Minibinder design against Mini-ribonuclease 3

The target is Mini-ribonuclease 3 from Bacillota.

Target sequence: MKVQQINATTLAYLGDSVYEVYIREHLINSGNYKVDKLHKAATKYVSAKAQSMIITKLRASEFLTDEEEGAYKRGRNRHTNTLPKNTSPMTYKEATGFEALIGYLYMVGQNDRLAEIINKAIEIVG

Starting binder sequence: VKNKREFIVLAVELANLAQQEKKDPEVRRIIRQMKSLFIALVLLRRGKDSAKSRAKRLLDKFERIAKKNPKMRKIIRAIMKVLS

A model of the two together, with the target as the first chain:
């Protein structure tokens, strides 16, 4: 299956999962958290609000390549008839775009670049 | 695990098919647990072999849910075969 044939929602689902795994491993390797407390600690990195802030800063600093910008936009711009009540429409779209970017890099096997972007995300959150 | 990339590709195919058929309530049950499957498979790809049993349990559940969906069952069984 070529990556261009993958539904943008599917890429975002994959990206959500990939990003959460990387964040949880980061937190474990930092030595600051036990497994039973990882869920709460991860929220500041993986929430839609956090993802929206991260991708906004990555784009403002021109950190993304044209290819990566495209993957983000395809996720951000997908049509939906349902908007979440607890998250602004823009925050949700930005977070979905970030997740689609992560899923894209994972699927095309750009693992070093994937790690670089996630490390930058961690730096941004602080 | 022999072909770590293959089971991720197959899981993406499963997720893609589930999205196309999301009006079916049984398919929505699988969609709700797709994140858990992806997490287990990503962990397994990163060398966390303990995630294999969780992936197999989820796929067993998905196979039972999809008993009337031959296309989904075929993909589910293909993932399970790669994990064997």
């Amino acid at each position: 299956m070529k990556v261009q044939q993958i539904n943008a929602t599917t890429l975002a689902y994959l990206g959500d999962s990939v990003y959460e795994v990387y964040i949880r491993e980061h937190l474990i390797n930092s030595g600051n958290y036990k497994v039973d407390k990882l869920h709460k600690a991860a929220t500041k990195y993986v929430s839609a609000k956090a993802q929206s802030m991260i991708i906004t800063k990555l784009r403002a600093s021109e950190f993304l390549t044209d290819e990566e910008e495209g993957a983000y936009k395809r996720g951000r711009n997908r049509h939906t008839n349902t908007l979440p009540k607890n998250t602004s429409p823009m925050t949700y779209k930005e977070a979905t775009g970030f997740e689609a970017l992560i899923g894209y890099l994972y699927m095309v096997g750009q693992n070093d670049r994937l790690a670089e972007i996630i490390n930058k995300a961690i730096e941004i959150v602080g | 695990v022999k072909n770590k990339r293959e089971f991720i590709v197959l899981a993406v195919e499963l997720a893609n098919l589930a999205q196309q058929e999301k009006k079916d309530p049984e398919v929505r049950r699988i969609i709700r647990q797709m994140k858990s499957l992806f997490i287990a498979l990503v962990l397994l790809r990163r060398g966390k072999d303990s995630a294999k049993s969780r992936a197999k349990r989820l796929l067993d559940k998905f196979e039972r849910i999809a008993k009337k969906n031959p296309k989904m069952r075929k993909i589910i069984r293909a993932i399970m075969k790669v994990l064997s």

All structures and binding effects described here are computed estimates, and confirming them would take experiments.

The first step puts leucine in place of Ile31, tyrosine in place of Lys35 and phenylalanine in place of Arg45, all in the binder's second helix. When these changes are modeled, the complex is strongly destabilized. Leu31 sits more fully against target Tyr13, but Tyr35 gives up the salt bridges to target Asp16 and Glu20, and Phe45 loses the hydrogen bond to target Tyr106. The polar losses probably outweigh the added packing. The starting binder remains the parent sequence, the best so far and the base for the next change.

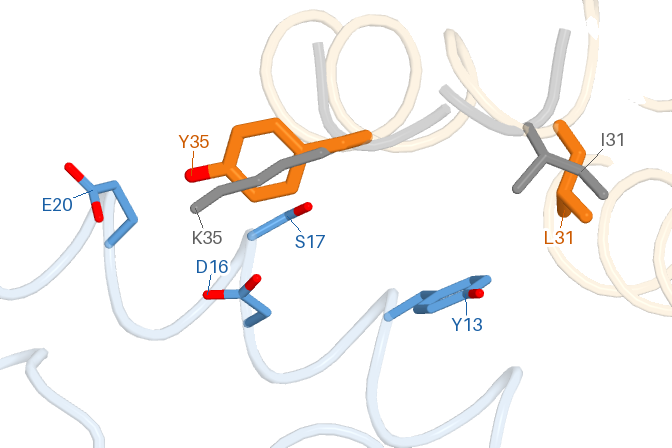
Tyrosine in place of Lys35 and leucine in place of Ile31 near target Tyr13, Asp16, Ser17 and Glu20, with old side chains gray, new ones orange and target residues blue. Here and below, any dashes link polar atoms that lie close in one sampled model; the description keeps to bonds found in a majority of the models.

Next comes threonine in place of Val42, in the second helix. Put simply, the binder is predicted to stick much less tightly. Valine rests against target Val21 and Tyr106, while threonine trades Tyr106 for target Val18. The side chains are similar in size, which suggests that a hydroxyl is unwelcome in this nonpolar patch.

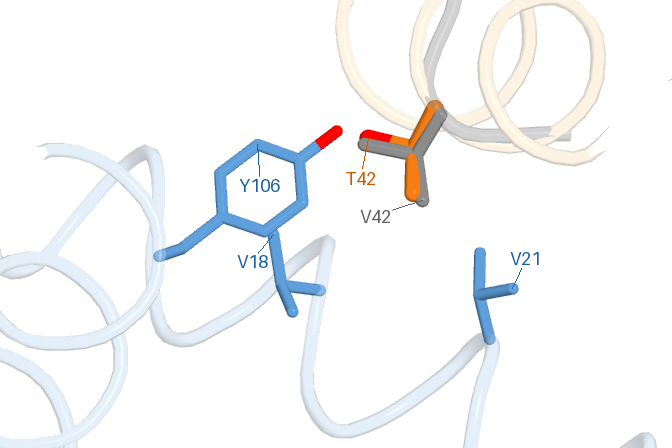
Threonine in place of Val42, with target Val18, Val21 and Tyr106.

The binder with tryptophan in place of Phe38, leucine in place of Val42 and arginine in place of Lys48 should bind less avidly than the parent sequence. Arg48, in a loop, gains a salt bridge to target Glu25. On the second helix, however, Trp38 leaves target Tyr13, and Leu42 spreads over target Ser17 and Val21 as binder Ile39 and Leu43 lose them. The larger side chains may crowd their neighbors.

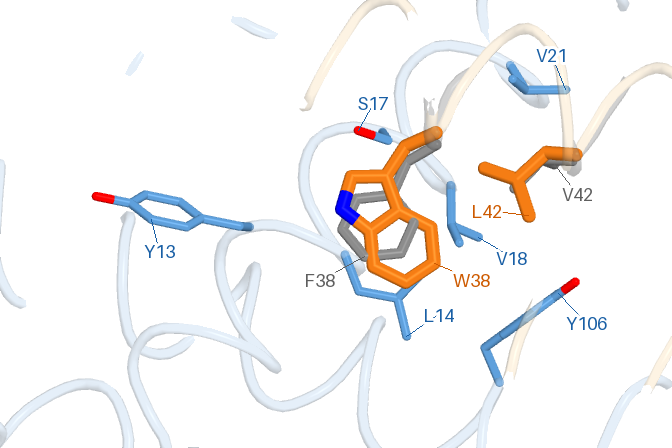
Leucine in place of Val42 and tryptophan in place of Phe38, with target Tyr13, Leu14, Ser17 and Val21.

Methionine in place of Ile8, in the binder's first helix, is expected to weaken binding. Either side chain lies against target Tyr106, so the contacts do not explain the difference.

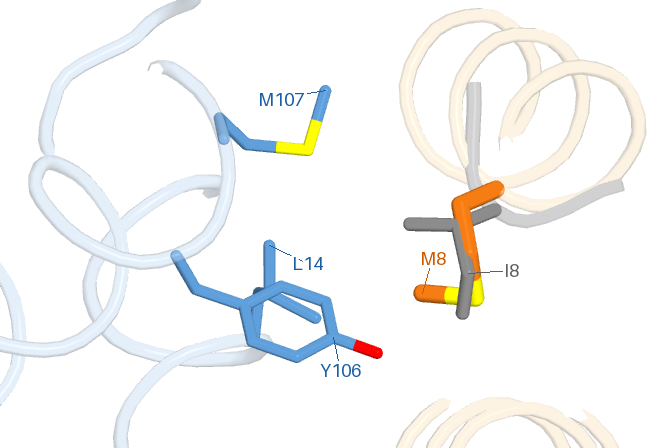
Methionine in place of Ile8, with target Leu14, Tyr106 and Met107.

When leucine in place of Val12 is modeled in the first helix, the complex is destabilized. Leucine keeps target Met107 but exchanges target Ile6 for Thr10 and Leu14, and binder Asn16 loses its hydrogen bond to the backbone of target Asn7. The extra bulk may nudge the helix out of position.

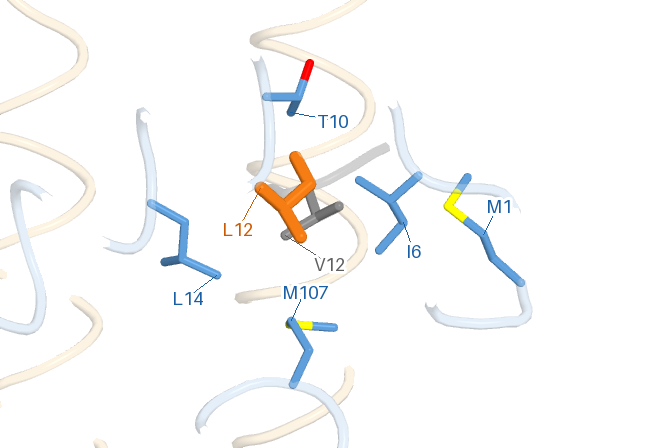
Leucine in place of Val12, with target Ile6, Thr10, Leu14 and Met107.

The next step puts tryptophan in place of Arg45. In plain terms, the predicted grip on the target becomes far looser. Tryptophan still leans on target Tyr106 but lacks arginine's hydrogen bond to it, and binder Asn16 again lets go of target Asn7. Packing alone seems a poor substitute for what arginine provides.

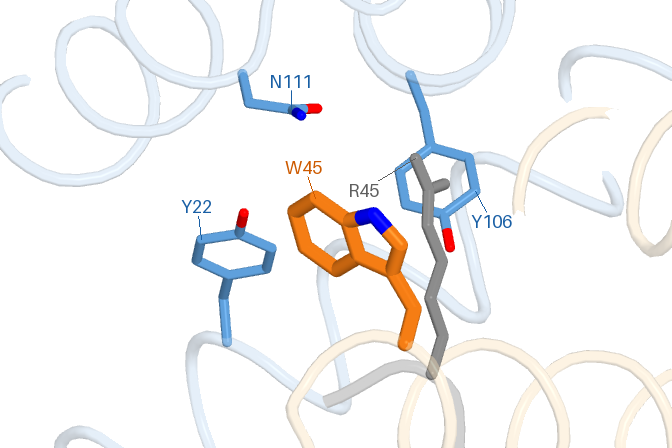
Tryptophan in place of Arg45, with target Tyr22, Tyr106 and Asn111.

With aspartate in place of Glu13, in the first helix, the binder should bind less avidly than the parent sequence. Glutamate lies against target Met1, which aspartate only grazes. The charge is the same, so shorter reach is the likely cause.

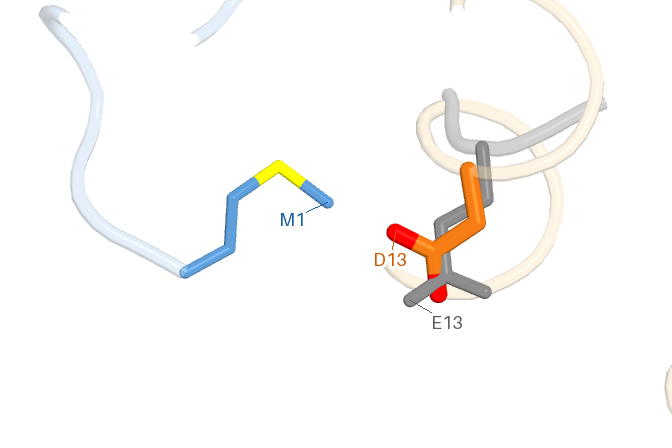
Aspartate in place of Glu13, with target Met1.

Methionine in place of Val42 is expected to weaken binding. It reaches target Ser17 and Val18 and keeps Val21, but leaves Tyr106. Binder Leu43 also loses its packing against target Val21, as does binder Arg45 against target Tyr106. A long side chain appears to disturb a site that valine fills compactly.

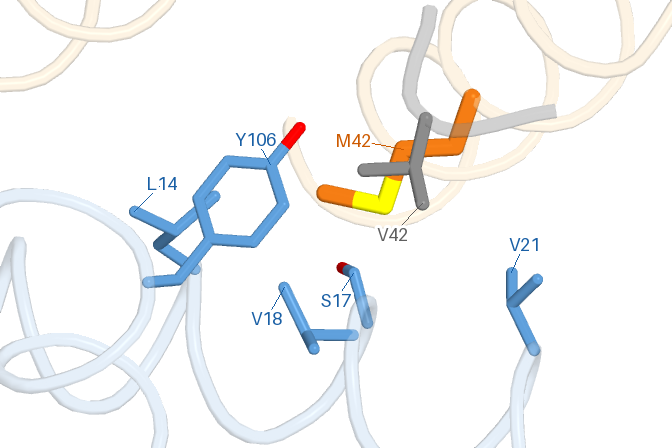
Methionine in place of Val42, with target Ser17, Val18, Val21 and Tyr106.

When threonine in place of Ile39 is modeled in the second helix, the complex is stabilized. Isoleucine simply rests on target Ser17, whereas threonine hydrogen-bonds to it, and binder Val42 gains contact with target Val18. A small polar partner probably suits the serine hydroxyl better. Thr39 joins the parent sequence, whose modeled contacts also shift somewhat at other positions.

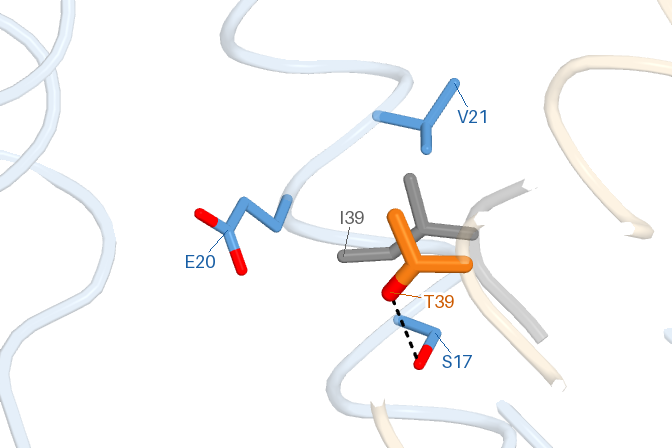
Threonine in place of Ile39, with target Ser17, Glu20 and Val21.

The following step combines leucine in place of Val12, alanine in place of Gln19 and phenylalanine in place of Ile31. Put simply, this binder is predicted to stick far less tightly. Ala19 loses glutamine's contact with target Thr9, while Phe31 stays on target Tyr13. Leu12 adds target Leu14, and binder Asn16 loses its hydrogen bonds to the target backbone at Gln5 and Asn7. This resembles the effect of Leu12 alone, though the other changes may add to the cost.

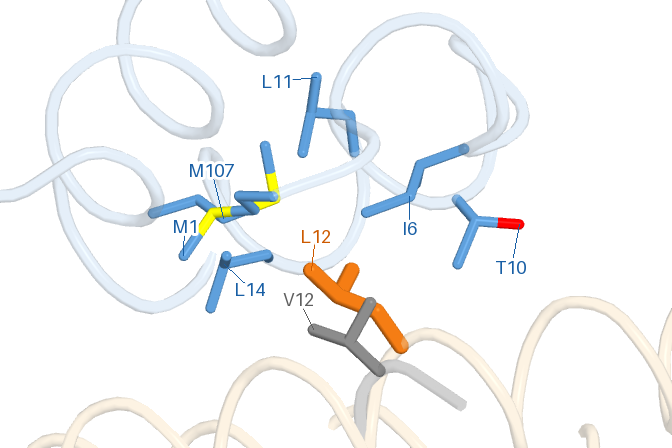
Leucine in place of Val12, with target Ile6, Thr10, Leu11, Leu14 and Met107.

The binder with valine in place of Asn3, asparagine in place of Arg5 and lysine in place of Arg46 should bind less avidly than the parent sequence. In the binder's opening loop, Val3 gains contacts with target Met1, Val3 and Met107, but Asn5 drops the hydrogen bond to the backbone of target Met107. In the second helix, Lys46 keeps the salt bridge to target Glu25 but loses the hydrogen bond to target Tyr22. The cost cannot be assigned to any one change.

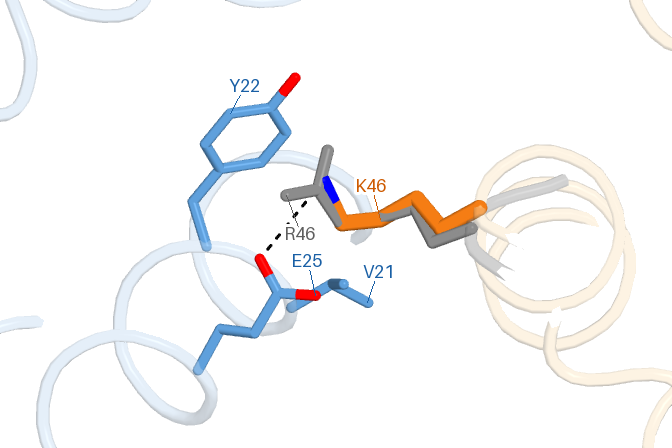
Lysine in place of Arg46, with target Val21, Tyr22 and Glu25.

Tryptophan in place of Val9, in the first helix, is expected to weaken binding greatly. Valine only brushes target Met107. The variant cannot be placed reliably on the target, so there are no trustworthy contacts to explain the result.

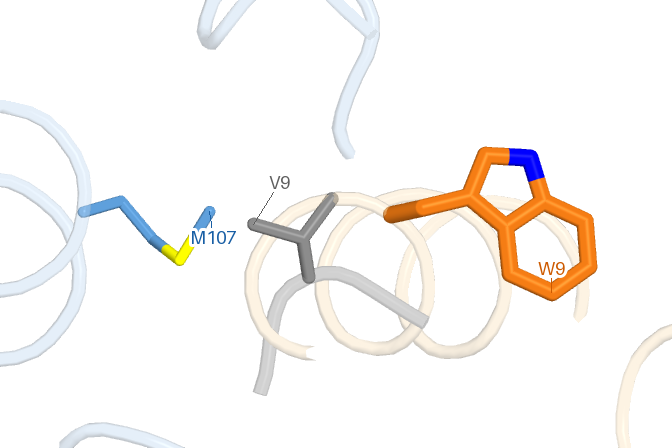
Tryptophan in place of Val9, overlaid on the parent sequence's pose, with target Met107.

When methionine in place of Arg46 is modeled, the complex is about as stable as before. Methionine gives up the hydrogen bond to target Tyr22 and the salt bridge to target Glu25, and lies against target Val21 and Glu25. Either those polar bonds add little or the new packing offsets their loss. The parent sequence keeps arginine at this step.

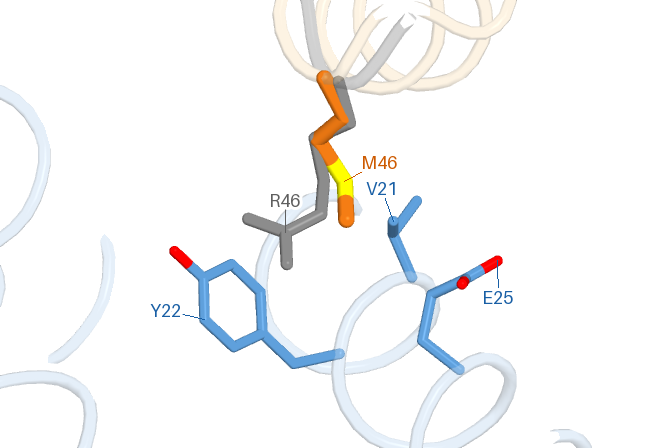
Methionine in place of Arg46, with target Val21, Tyr22 and Glu25.

Next come isoleucine in place of Val12, glutamate in place of Lys35 and lysine in place of Arg45. In short, the predicted hold on the target is much weaker. Ile12 keeps valine's partners, but Glu35 loses the salt bridges and brings a negative charge close to target Asp16. Lys45 hardly reaches target Tyr106. Charge repulsion and the lost hydrogen bond to that tyrosine are plausible causes, though this step does not separate them.

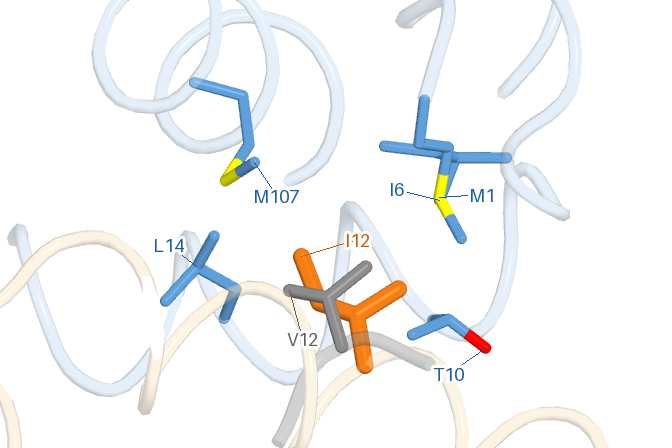
Isoleucine in place of Val12, with target Ile6, Thr10 and Met107.

The binder with leucine in place of Gln19, in the first helix, should bind more avidly than the parent sequence. Glutamine rests only on target Thr9, while leucine also covers target Asn7 and Thr10. The broader packing seems to outweigh the loss of binder Asn16's hydrogen bond to the backbone of target Gln5. Leu19 is carried forward.

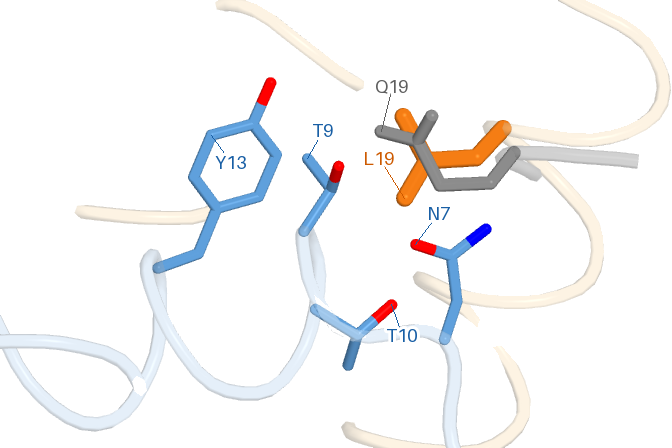
Leucine in place of Gln19, with target Asn7, Thr9, Thr10 and Tyr13.

Together, tryptophan in place of Val9, methionine in place of Ala15 and lysine in place of Arg46 are expected to improve binding. Trp9 settles among the nonpolar side chains of target Met1, Val3, Ile6 and Met107. Met15, also in the first helix, keeps target Thr10 and extends to Tyr13, while Lys46 retains the salt bridge to target Glu25. Greater nonpolar burial may explain the gain, but no single change can be credited. Since Trp9 alone fares badly in an earlier parent sequence, its effect seems to depend on the residues that accompany it. All three changes are kept.

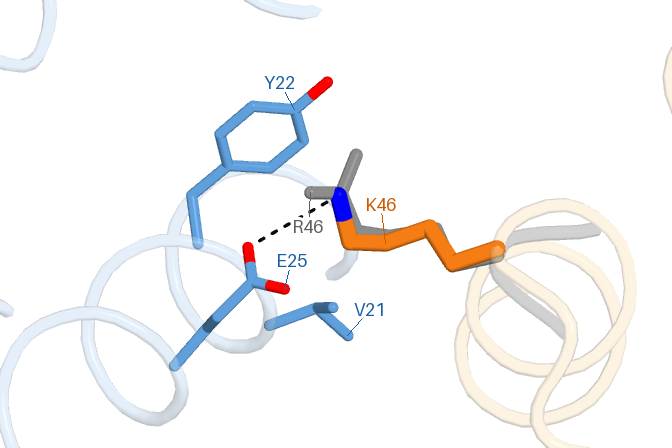
Lysine in place of Arg46, beside target Val21, Tyr22 and Glu25.

When tryptophan in place of Phe38 is modeled on its own, the complex is strongly destabilized. Either ring contacts target Tyr13 and Leu14, but with tryptophan, binder Asn16 and Leu19 lose target Asn7, and binder Val42 loses target Val18. The larger ring may prop the surfaces apart.

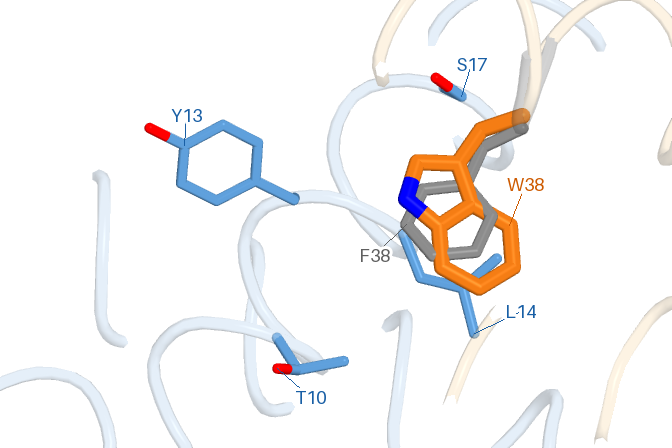
Tryptophan in place of Phe38, with target Thr10, Tyr13, Leu14 and Ser17.

Another step puts leucine in place of Val12, valine in place of Asn16 and histidine in place of Lys46. Put simply, the binder is predicted to stick much less tightly. Leu12 trades target Ile6 for Leu14, and nearby Val16 has no polar side chain to hydrogen-bond with target Asn7 and Thr10. His46 touches target Tyr22 but loses the salt bridge to target Glu25, and binder Leu19 comes away from target Asn7 and Thr9. Several of these losses probably contribute, and the parent sequence stands.

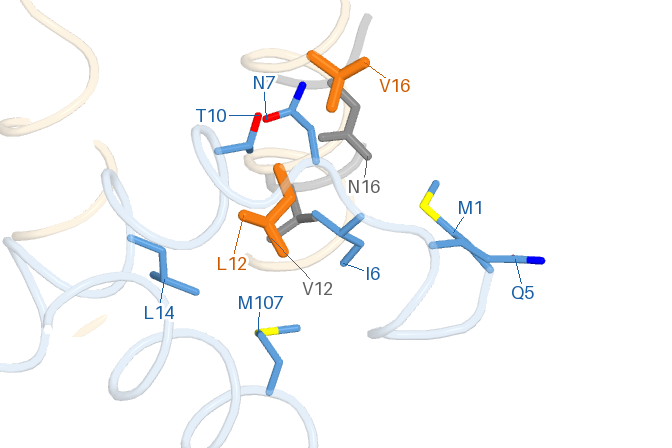
Leucine in place of Val12 and valine in place of Asn16, with target Ile6, Asn7, Thr10, Leu14 and Met107.

The best design overall carries Trp9, Met15, Leu19, Thr39 and Lys46. Its interface is modeled with confidence, and it is predicted to bind far better than the starting binder.

Final binder sequence: VKNKREFIWLAVELMNLALQEKKDPEVRRIIRQMKSLFTALVLLRKGKDSAKSRAKRLLDKFERIAKKNPKMRKIIRAIMKVLS

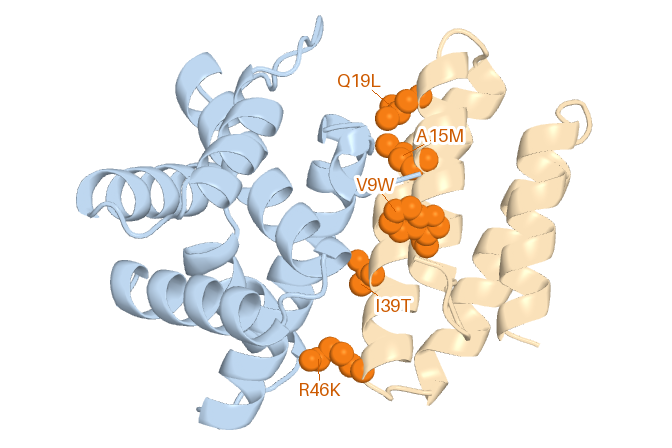
The whole final complex, with the target pale blue, the binder pale orange and the side chains that differ from the start as orange spheres.

On the binder's first helix, the predictions favor nonpolar packing around a polar anchor. Isoleucine at position 8 meets target Tyr106, a compact valine at 12 meets target Ile6, Thr10 and Met107, and leucine at 19 covers target Asn7 and Thr9. Among them, binder Asn16 hydrogen-bonds to target Thr10 and the Asn7 backbone. Glutamate is preferred to aspartate at 13. Binder Trp9 and Met15 extend the packing, but are supported only in combination with Leu19 and Lys46.

On the second helix, the predictions favor lysine at 35 facing target Asp16 and Glu20, phenylalanine at 38 on target Tyr13 and Leu14, and a small hydrogen-bonding threonine at 39 for target Ser17. They also favor a small nonpolar valine at 42 and arginine at 45 to hydrogen-bond with target Tyr106. Binder position 46 is more tolerant, accepting arginine, methionine or, in combination, lysine. The changes to avoid, by these predictions, are extra bulk at binder positions 12, 38 and 42, a hydroxyl at 42, a negative charge at 35, and replacements that remove the polar bonds made at 16, 35 and 45.